Nanobody edits against a Pseudomonas colicin immunity domain protein

The target was a colicin immunity domain-containing protein from Pseudomonas, and the sequence used may be just one domain of it.

Target sequence: MSEVVLSYVALIESYLCGKYTLNKFVEMFFCQFKNESRVLPEDVYLVLDELFGNLDAFTENEDLLRDDSDYYLSAKQVDHCIRRAFESLEKYIVC

The binder was a nanobody (VHH) of 113 residues, numbered here sequentially rather than by an antibody scheme.

Starting nanobody: QVQLQESGGGLVQPGGSLRLSCAASGTTVDIHGMGWYRQAPGKERELVASIKGFRLTNYAESVEGRFTISRDNVKNTLYLQMNSLKPEDTAMYYCRDRKDGSWGQGTQVTVSS

Folding the sequences together gives this model.
């Protein structure tokens, strides 16, 4: 359990510390989560799935951001989503 | 190339039910950012229900509790179960792959006594 959570936390930390750009982080996260076969606690899965959906809605297209703002997310909004997910996941490491 | 094909629309009495289907096909189909939209005559197209990630769903307030979005990842098919239909639900219903912005052709739902 904590091993799989640690791997996602480490991936997020690579973004937060500046090793990965936002686009690189999105690429790495998609690869890991889409191919995830390890057993995840339900609440961890929901945190990761929410992050996945928000990263999938990320766009640099200003027309989409303006015209369908209920769905698409800017880089700033996605950065907030990543930080919120990080805070949620850290709770599982301490236990 | 992703293609979306809606089906299941039709004429139904108030209080009735319909299930819309949206079949996704193509060589590299991933359905994760999907939604159902509708457009009634003289109105703007509106989001009815969406699925985000693998399991996060959201609904327009006007259909919450009556409509259910779901998907079958094996069939690459998105569904909209519509219960307790009302005349104001009459519209052309479209499915959309929101990742690349693709739309289906639409299926007409008419609720009339």
């Amino acid at each position: 359990m904590s091993e799989v959570v640690l791997s996602y936390v480490a991936l997020i930390e690579s973004y937060l510390c500046g090793k990965y750009t936002l686009n690189k982080f999105v690429e790495m996260f998609f690869c890991q989560f889409k191919n995830e076969s390890r057993v995840l606690p339900e609440d961890v899965y929901l945190v990761l799935d929410e992050l996945f959906g928000n990263l999938d809605a990320f766009t640099e297209n200003e027309d989409l951001l303006r015209d369908d703002s209920d769905y698409y997310l800017s880089a700033k909004q996605v950065d907030h989503c990543i930080r919120r997910a990080f805070e949620s996941l850290e709770k599982y490491i301490v236990c | 190339q992703v293609q979306l094909q809606e089906s299941g629309g039709g004429l139904v009495q108030p209080g009735g039910s319909l299930r819309l289907s949206c079949a996704a096909s193509g060589t590299t189909v991933d359905i994760h950012g999907m939604g159902w939209y509708r457009q009634a005559p003289g109105k703007e197209r509106e989001l009815v229900a969406s699925i985000k990630g693998f399991r996060l769903t959201n609904y327009a307030e006007s259909v919450e509790g009556r409509f259910t979005i779901s998907r079958d990842n094996v069939k690459n098919t998105l569904y909209l179960q519509m219960n307790s239909l009302k005349p104001e639900d009459t519209a052309m219903y479209y499915c959309r792959d929101r990742k690349d912005g693709s739309w289906g052709q639409g299926t007409q739902v008419t609720v009339s006594s």

The site was largely helical and rich in acidic and aromatic residues. The target's helices supplied Phe33 and Phe52 along with Glu42, Asp49, Glu50 and Asp56, while a loop supplied Asp68, Tyr71 and Tyr72. The starting nanobody met this surface with all three CDRs and a little framework. Nothing was measured: every structure and effect below is a computed prediction. Each variant was built on, and compared with, the best design up to that point, which I call the baseline.

1. The edit p.Arg55Val, in CDR2, was predicted to leave binding about the same. Arg55 had formed a salt bridge with the target's Glu42, packed against Tyr45 and hydrogen bonded to Asp49 through its backbone. Valine gave up the salt bridge but kept the other interactions and also rested against Asp49. The charge pair therefore seemed dispensable, or the added packing made up for it. The baseline stayed as it was.

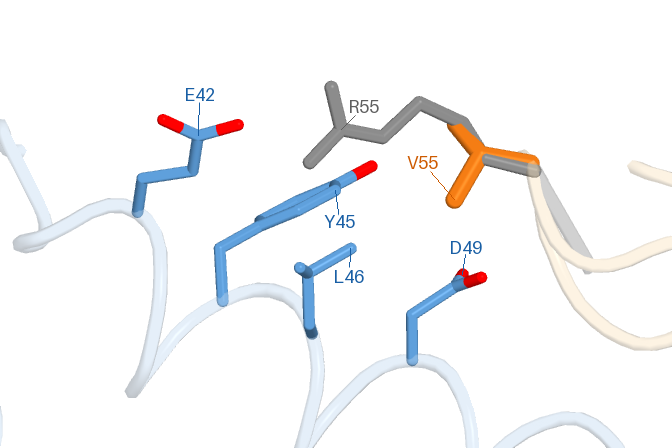
The p.Arg55Val site, with the old side chain in gray, the new one in orange, and target residues including Glu42, Tyr45 and Asp49 in blue. Each close-up shows one of several predicted models, with close polar atoms joined by dashes; the text follows the consensus of the predictions, so the two can differ.

2. With p.Phe54Met, also in CDR2, there was no appreciable predicted change. The phenylalanine had sat against the target's Phe33 and Phe52, its backbone bonded to Asp49. Methionine kept that bond and the Phe33 contact, and traded Phe52 for Lys34 and Asp49. A long, flexible hydrophobic side chain could apparently stand in for the ring, but offered no advantage and was not adopted.

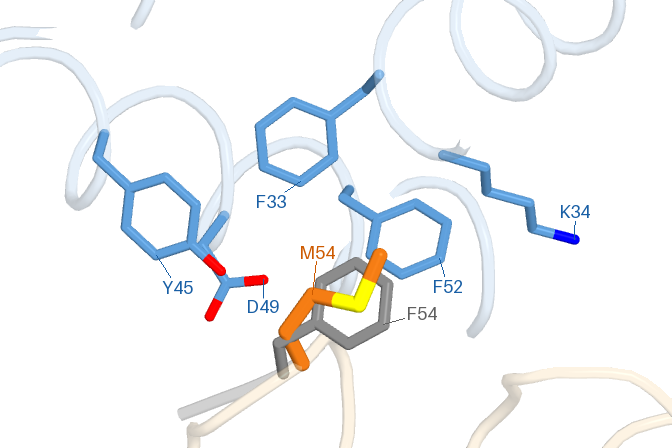
The edit p.Phe54Met beside the target's Phe33, Lys34, Asp49 and Phe52.

3. The variant p.Arg55Trp was expected to be a weaker binder. It could not be placed reliably on the target, so there were no new contacts to compare with arginine's hold on Glu42, Tyr45 and Asp49. Since valine had been tolerated, losing the charge was unlikely to be the whole cause, and the broad, rigid indole may have fitted poorly. Arg55 stayed.

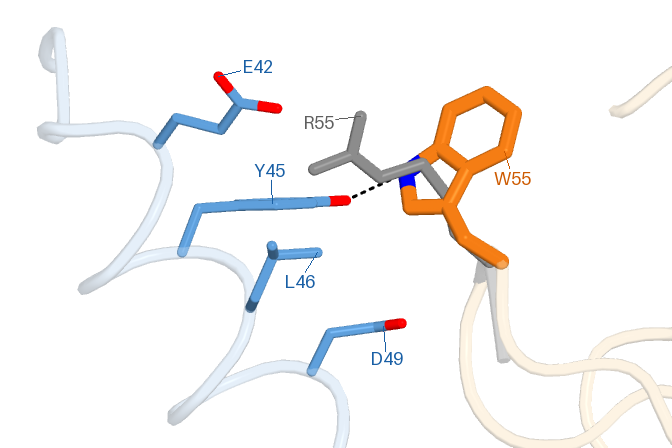
The edit p.Arg55Trp with the target's Glu42, Tyr45, Leu46 and Asp49.

4. Together, p.Phe54Tyr in CDR2 and p.Gly101Leu in CDR3 gave a predicted gain. Tyrosine preserved the packing on the target's Phe33 and Phe52 and the backbone bond to Asp49, and now packed against Asp49 too. Gly101 had made no consistent contact, whereas leucine reached the target's Leu64, a natural hydrophobic partner. Elsewhere, the binder's Leu47 and Ser50 settled against the target's Tyr71. Neither edit was tested alone, so the credit could not be divided. Both entered the baseline.

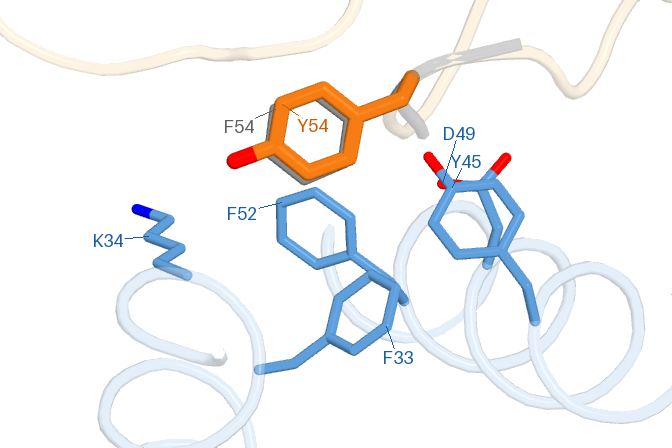
The edit p.Phe54Tyr among the target's Phe33, Lys34, Asp49 and Phe52.

5. Combining p.Asp30Glu in CDR1 with p.Tyr54Asn was computed to be highly unfavorable, and no dependable pose emerged. Asp30, which had formed a salt bridge with the target's Lys34 in the starting design, only grazed it in this baseline. Tyr54 was much more involved, so putting a small polar amide against the target's Phe33 and Phe52 was the more obvious suspect. The longer acid at position 30 could also have contributed. The pair was discarded.

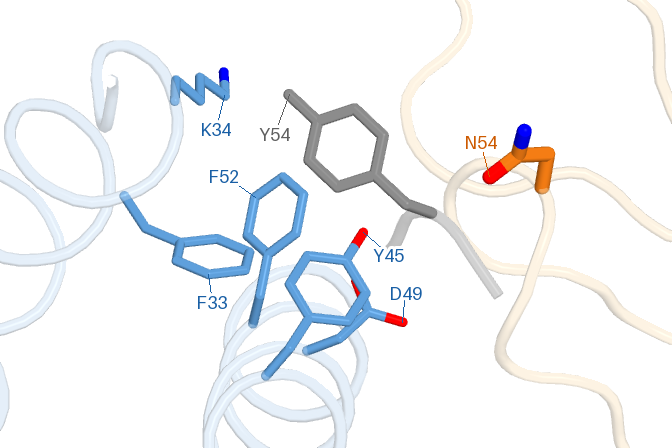
The edit p.Tyr54Asn, laid onto the earlier design's pose, near the target's Phe33, Asp49 and Phe52.

6. The CDR2 edit p.Gly53Asn was predicted to impair binding severely. The binder's Gly53 had only brushed the target's Asp49, Phe52 and Gly53, yet its replacement left no credible bound arrangement. Glycine can lie very close to a helix and adopt backbone angles that other residues find costly. Either property might have mattered here, and the glycine was retained.

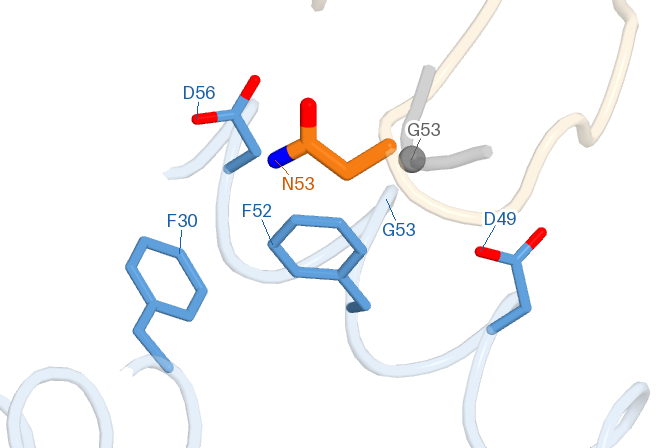
The edit p.Gly53Asn, overlaid on the earlier design's pose, with the target's Asp49, Phe52, Gly53 and Asp56.

7. A large predicted loss followed p.Met34Ile in CDR1 plus p.Arg55Phe. The model found no convincing placement for this variant. Met34 had made only marginal contact with the target's Tyr71, but this residue usually points into a nanobody's core, where a branched replacement could disturb the loops. Phenylalanine at 55 could not pair with the target's Glu42 and, like tryptophan, introduced a rigid ring. Either edit might have been responsible, and neither was kept.

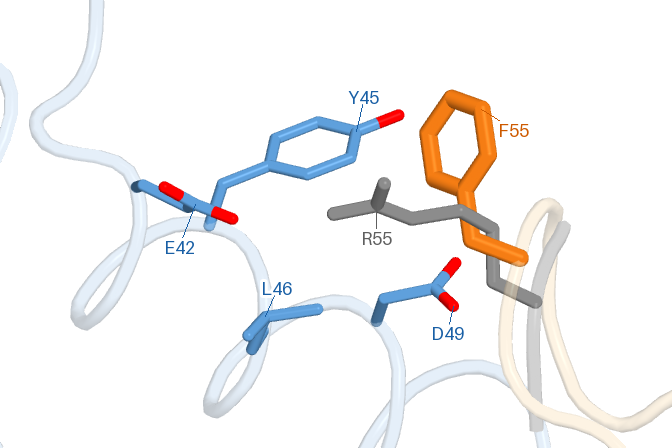
The edit p.Arg55Phe next to the target's Glu42, Tyr45, Leu46 and Asp49.

8. On its own, p.Tyr54Ile was computed to be unfavorable. Isoleucine held on to the target's Phe33 and the backbone bond to Asp49, but lost tyrosine's packing against Asp49 and Phe52. Hydrophobicity alone was evidently not enough. Given that methionine had matched phenylalanine earlier, I inferred that the position needed reach across the patch, which a shorter, beta-branched side chain lacked. Tyr54 remained.

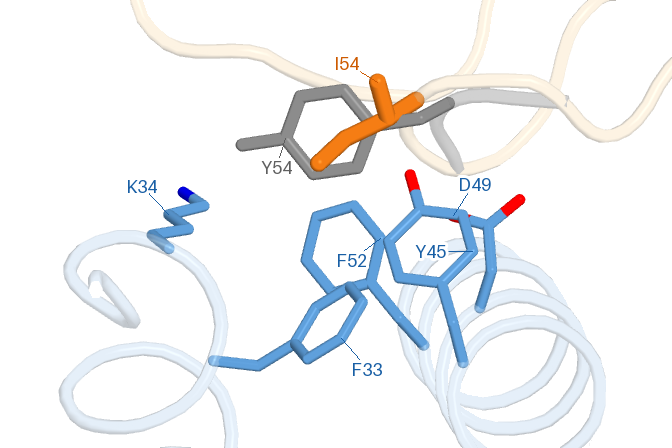
The edit p.Tyr54Ile facing the target's Phe33, Asp49 and Phe52.

9. The variant p.Tyr54Pro was expected to be a much weaker binder. Its position on the target was too uncertain to read contacts from. Proline removed the aromatic ring that had covered the target's Phe33 and Phe52, and it also has no backbone NH to donate to an acceptor such as Asp49. Those losses, along with its restricted backbone, plausibly disrupted CDR2. The baseline was unchanged.

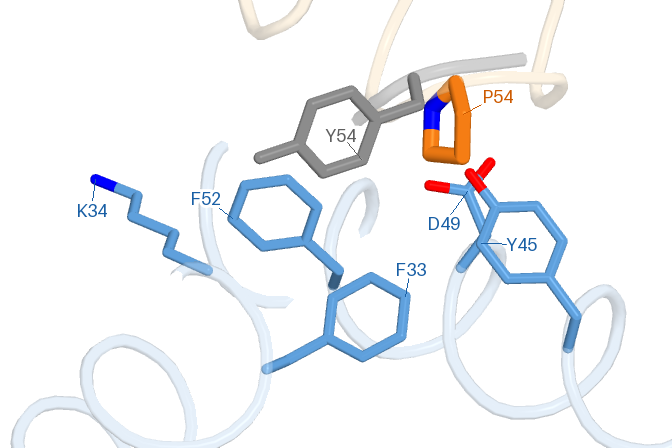
The edit p.Tyr54Pro, superimposed on the earlier design's pose, by the target's Phe33, Asp49 and Phe52.

10. In CDR1, p.Gly33Ser brought a predicted loss. Gly33 had hydrogen bonded to the target's Asp56 through its backbone. Serine kept that bond, added a side-chain bond to Asp56, and met Tyr71 through both packing and a backbone bond. The binder's Ile31 also came against the target's Lys34. These richer contacts did not explain the result, though strain or the cost of burying polar groups may have outweighed them. The edit was dropped.

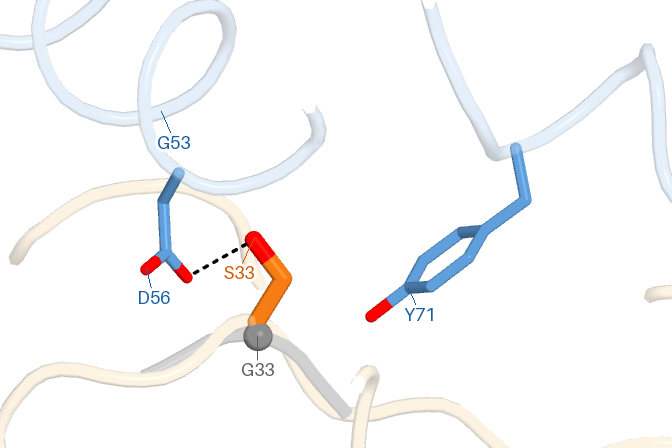
The edit p.Gly33Ser with the target's Gly53, Asp56 and Tyr71.

11. The edit p.Asp30Ser was predicted to impair binding. Aspartate had been just within reach of the target's Lys34, and serine made no lasting contact at all. So small a difference in contacts accounted poorly for the outcome. The negative charge may have helped at a distance, or aspartate may have supported the shape of CDR1. Asp30 was kept.

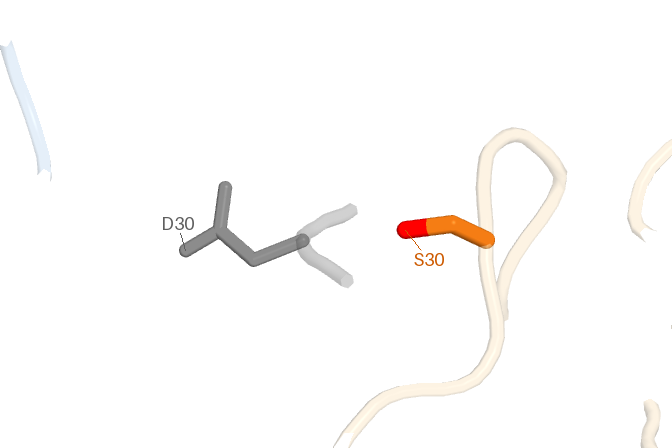
The edit p.Asp30Ser, with the old binder laid onto the new pose and no target residue near enough to be drawn.

12. The pair p.Tyr54Val and p.Arg55Tyr was expected to make a weaker binder. Valine retained the backbone bond to the target's Asp49 but none of the packing that Tyr54 had provided. Tyrosine at 55 lost the Glu42 salt bridge, while keeping its backbone bond and packing on Tyr45 and Leu46, so a ring could at least be accommodated there. The binder's Leu56 also lost its backbone bond to Asp49. The result fitted the earlier loss with isoleucine at 54, but could not be assigned to one edit. Neither went forward.

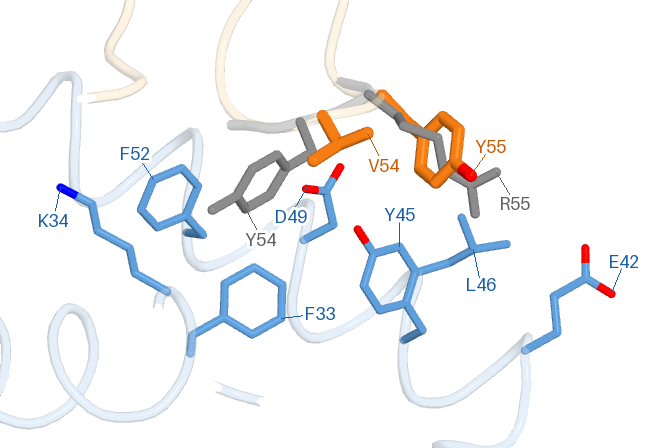
The edits p.Tyr54Val and p.Arg55Tyr along the target's Phe33, Glu42, Tyr45, Leu46, Asp49 and Phe52.

13. For p.Gly53Ala, the predicted loss was large. As with asparagine, the light touch on the target's Asp49, Phe52 and Gly53 gave way to a complex that could not be modelled with confidence. Alanine adds only a methyl group, which strengthened the inference that this position had no room for a side chain or needed glycine's backbone freedom. The binder's Gly53 stayed.

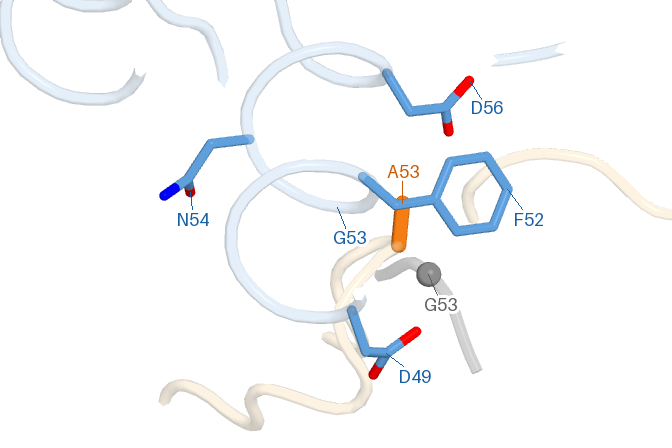
The edit p.Gly53Ala, placed on the earlier design's pose, near the target's Asp49, Phe52, Gly53 and Asp56.

14. Making p.His32Asn and p.Gly33Lys together in CDR1 was predicted to impair binding greatly. His32 had skimmed the target's Asp56, and Gly33 had bonded to it through the backbone. A lysine near that acid might look attractive, but no trustworthy pose resulted. Its length may have been a problem where even serine had been unfavorable, although the edit at 32 could not be cleared of blame. Both were set aside.

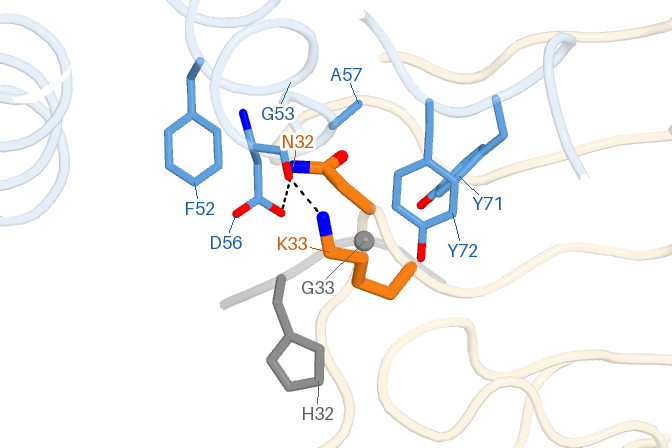
The edits p.His32Asn and p.Gly33Lys near the target's Asp56, Ala57, Tyr71 and Tyr72.

15. The single edit p.Gly33His was computed to be unfavorable. Histidine kept the backbone bond to the target's Asp56, packed against Asp56, Ala57 and Tyr71, and formed hydrogen bonds with Tyr71. The binder's Lys52 gained a bond to the target's Asn54, while its Ser50 lost contact with Tyr71. Again, added contacts did not account for the outcome. Both a small and a large side chain had now fared worse than glycine, suggesting that this spot was best left open, and the baseline kept Gly33.

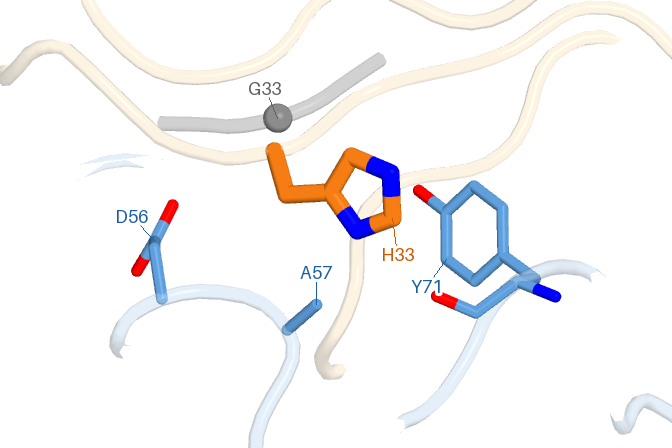
The edit p.Gly33His against the target's Asp56, Ala57 and Tyr71.

16. The CDR2 edit p.Leu56Thr was predicted to improve binding. Leucine had packed on the target's Glu50 and Gly53, with a backbone bond to Asp49. Threonine gave up the Gly53 contact but kept the rest, and its hydroxyl added hydrogen bonds to Asp49 and to the backbone of Glu50. A compact polar side chain probably suited this acidic stretch better than a purely hydrocarbon one. Thr56 joined the baseline.

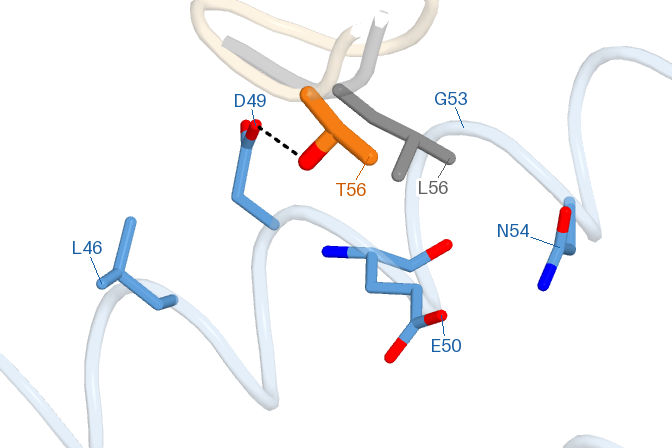
The edit p.Leu56Thr beside the target's Asp49, Glu50 and Gly53.

17. With p.Arg98Tyr in CDR3, the nanobody was expected to be a stronger binder. Arg98 had paired with the target's Asp68 in the starting design, but in this baseline it lay against Asp56 and Tyr71 and bonded to the Asp56 backbone. Tyrosine instead packed on Tyr71 and Tyr72, with a backbone bond to Tyr72. The binder's Lys52 gained a bond to Asn54, while its Gly33, Tyr37 and Leu47 lost their respective contacts with Asp56, Asp68 and Tyr71. Aromatic packing plausibly outweighed those losses, especially as the arginine no longer had a salt bridge to give up. The edit was carried forward.

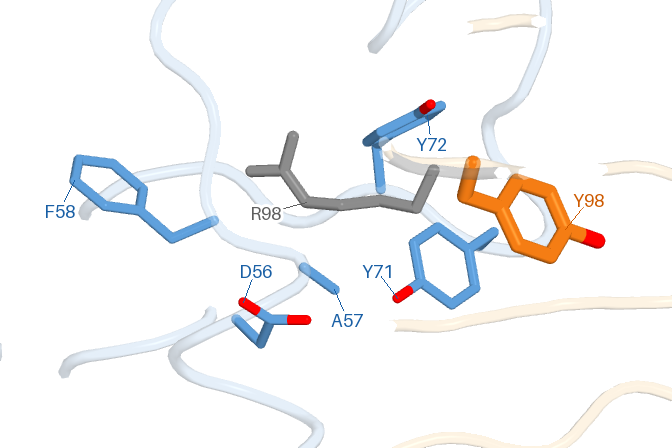
The edit p.Arg98Tyr with the target's Asp56, Tyr71 and Tyr72.

The best design overall carried p.Phe54Tyr, p.Leu56Thr, p.Arg98Tyr and p.Gly101Leu. It was expected to be a much stronger binder than the starting nanobody, and its interface was modelled with confidence.

Final nanobody: QVQLQESGGGLVQPGGSLRLSCAASGTTVDIHGMGWYRQAPGKERELVASIKGYRTTNYAESVEGRFTISRDNVKNTLYLQMNSLKPEDTAMYYCRDYKDLSWGQGTQVTVSS

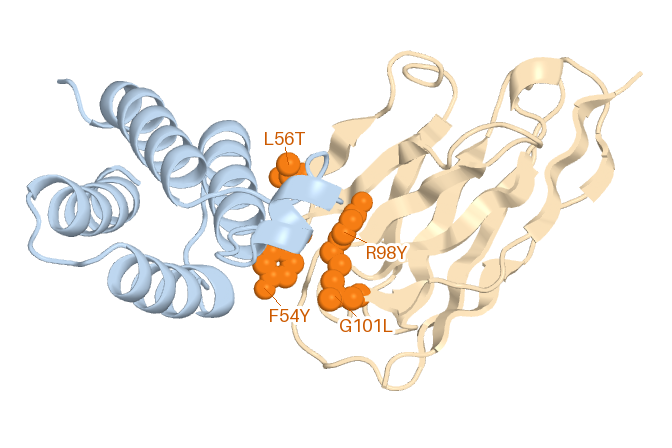
The whole final complex, with the target in pale blue, the binder in pale orange and the side chains that differ from the start as orange spheres.

Taken together, the predictions favored a binder whose CDR2 backbone at positions 54 to 56 hydrogen bonded to the target's Asp49. Position 54 suited an aromatic or long hydrophobic side chain over the target's Phe33 and Phe52. Position 55 kept arginine against Glu42 and Tyr45, though valine did about as well, and position 56 preferred threonine's hydroxyl to leucine beside Asp49 and Glu50. The binder's Lys52 added a bond to the target's Asn54.

Around the target's loop, the favored arrangement had the binder's Tyr98 against Tyr71 and Tyr72, Arg96 paired with Asp68, and framework Leu47 on Asp70. The binder's Leu101 covered the target's Leu64, although its benefit was never separated from that of Tyr54.

The predictions argued against replacing the binder's Gly53 above all, and also against replacing its Gly33 or Asp30, even where a substitute made more contacts. They disfavored proline or short, branched side chains at 54. Aromatic rings at 55 never appeared in an improved variant, though only tryptophan was tested there alone.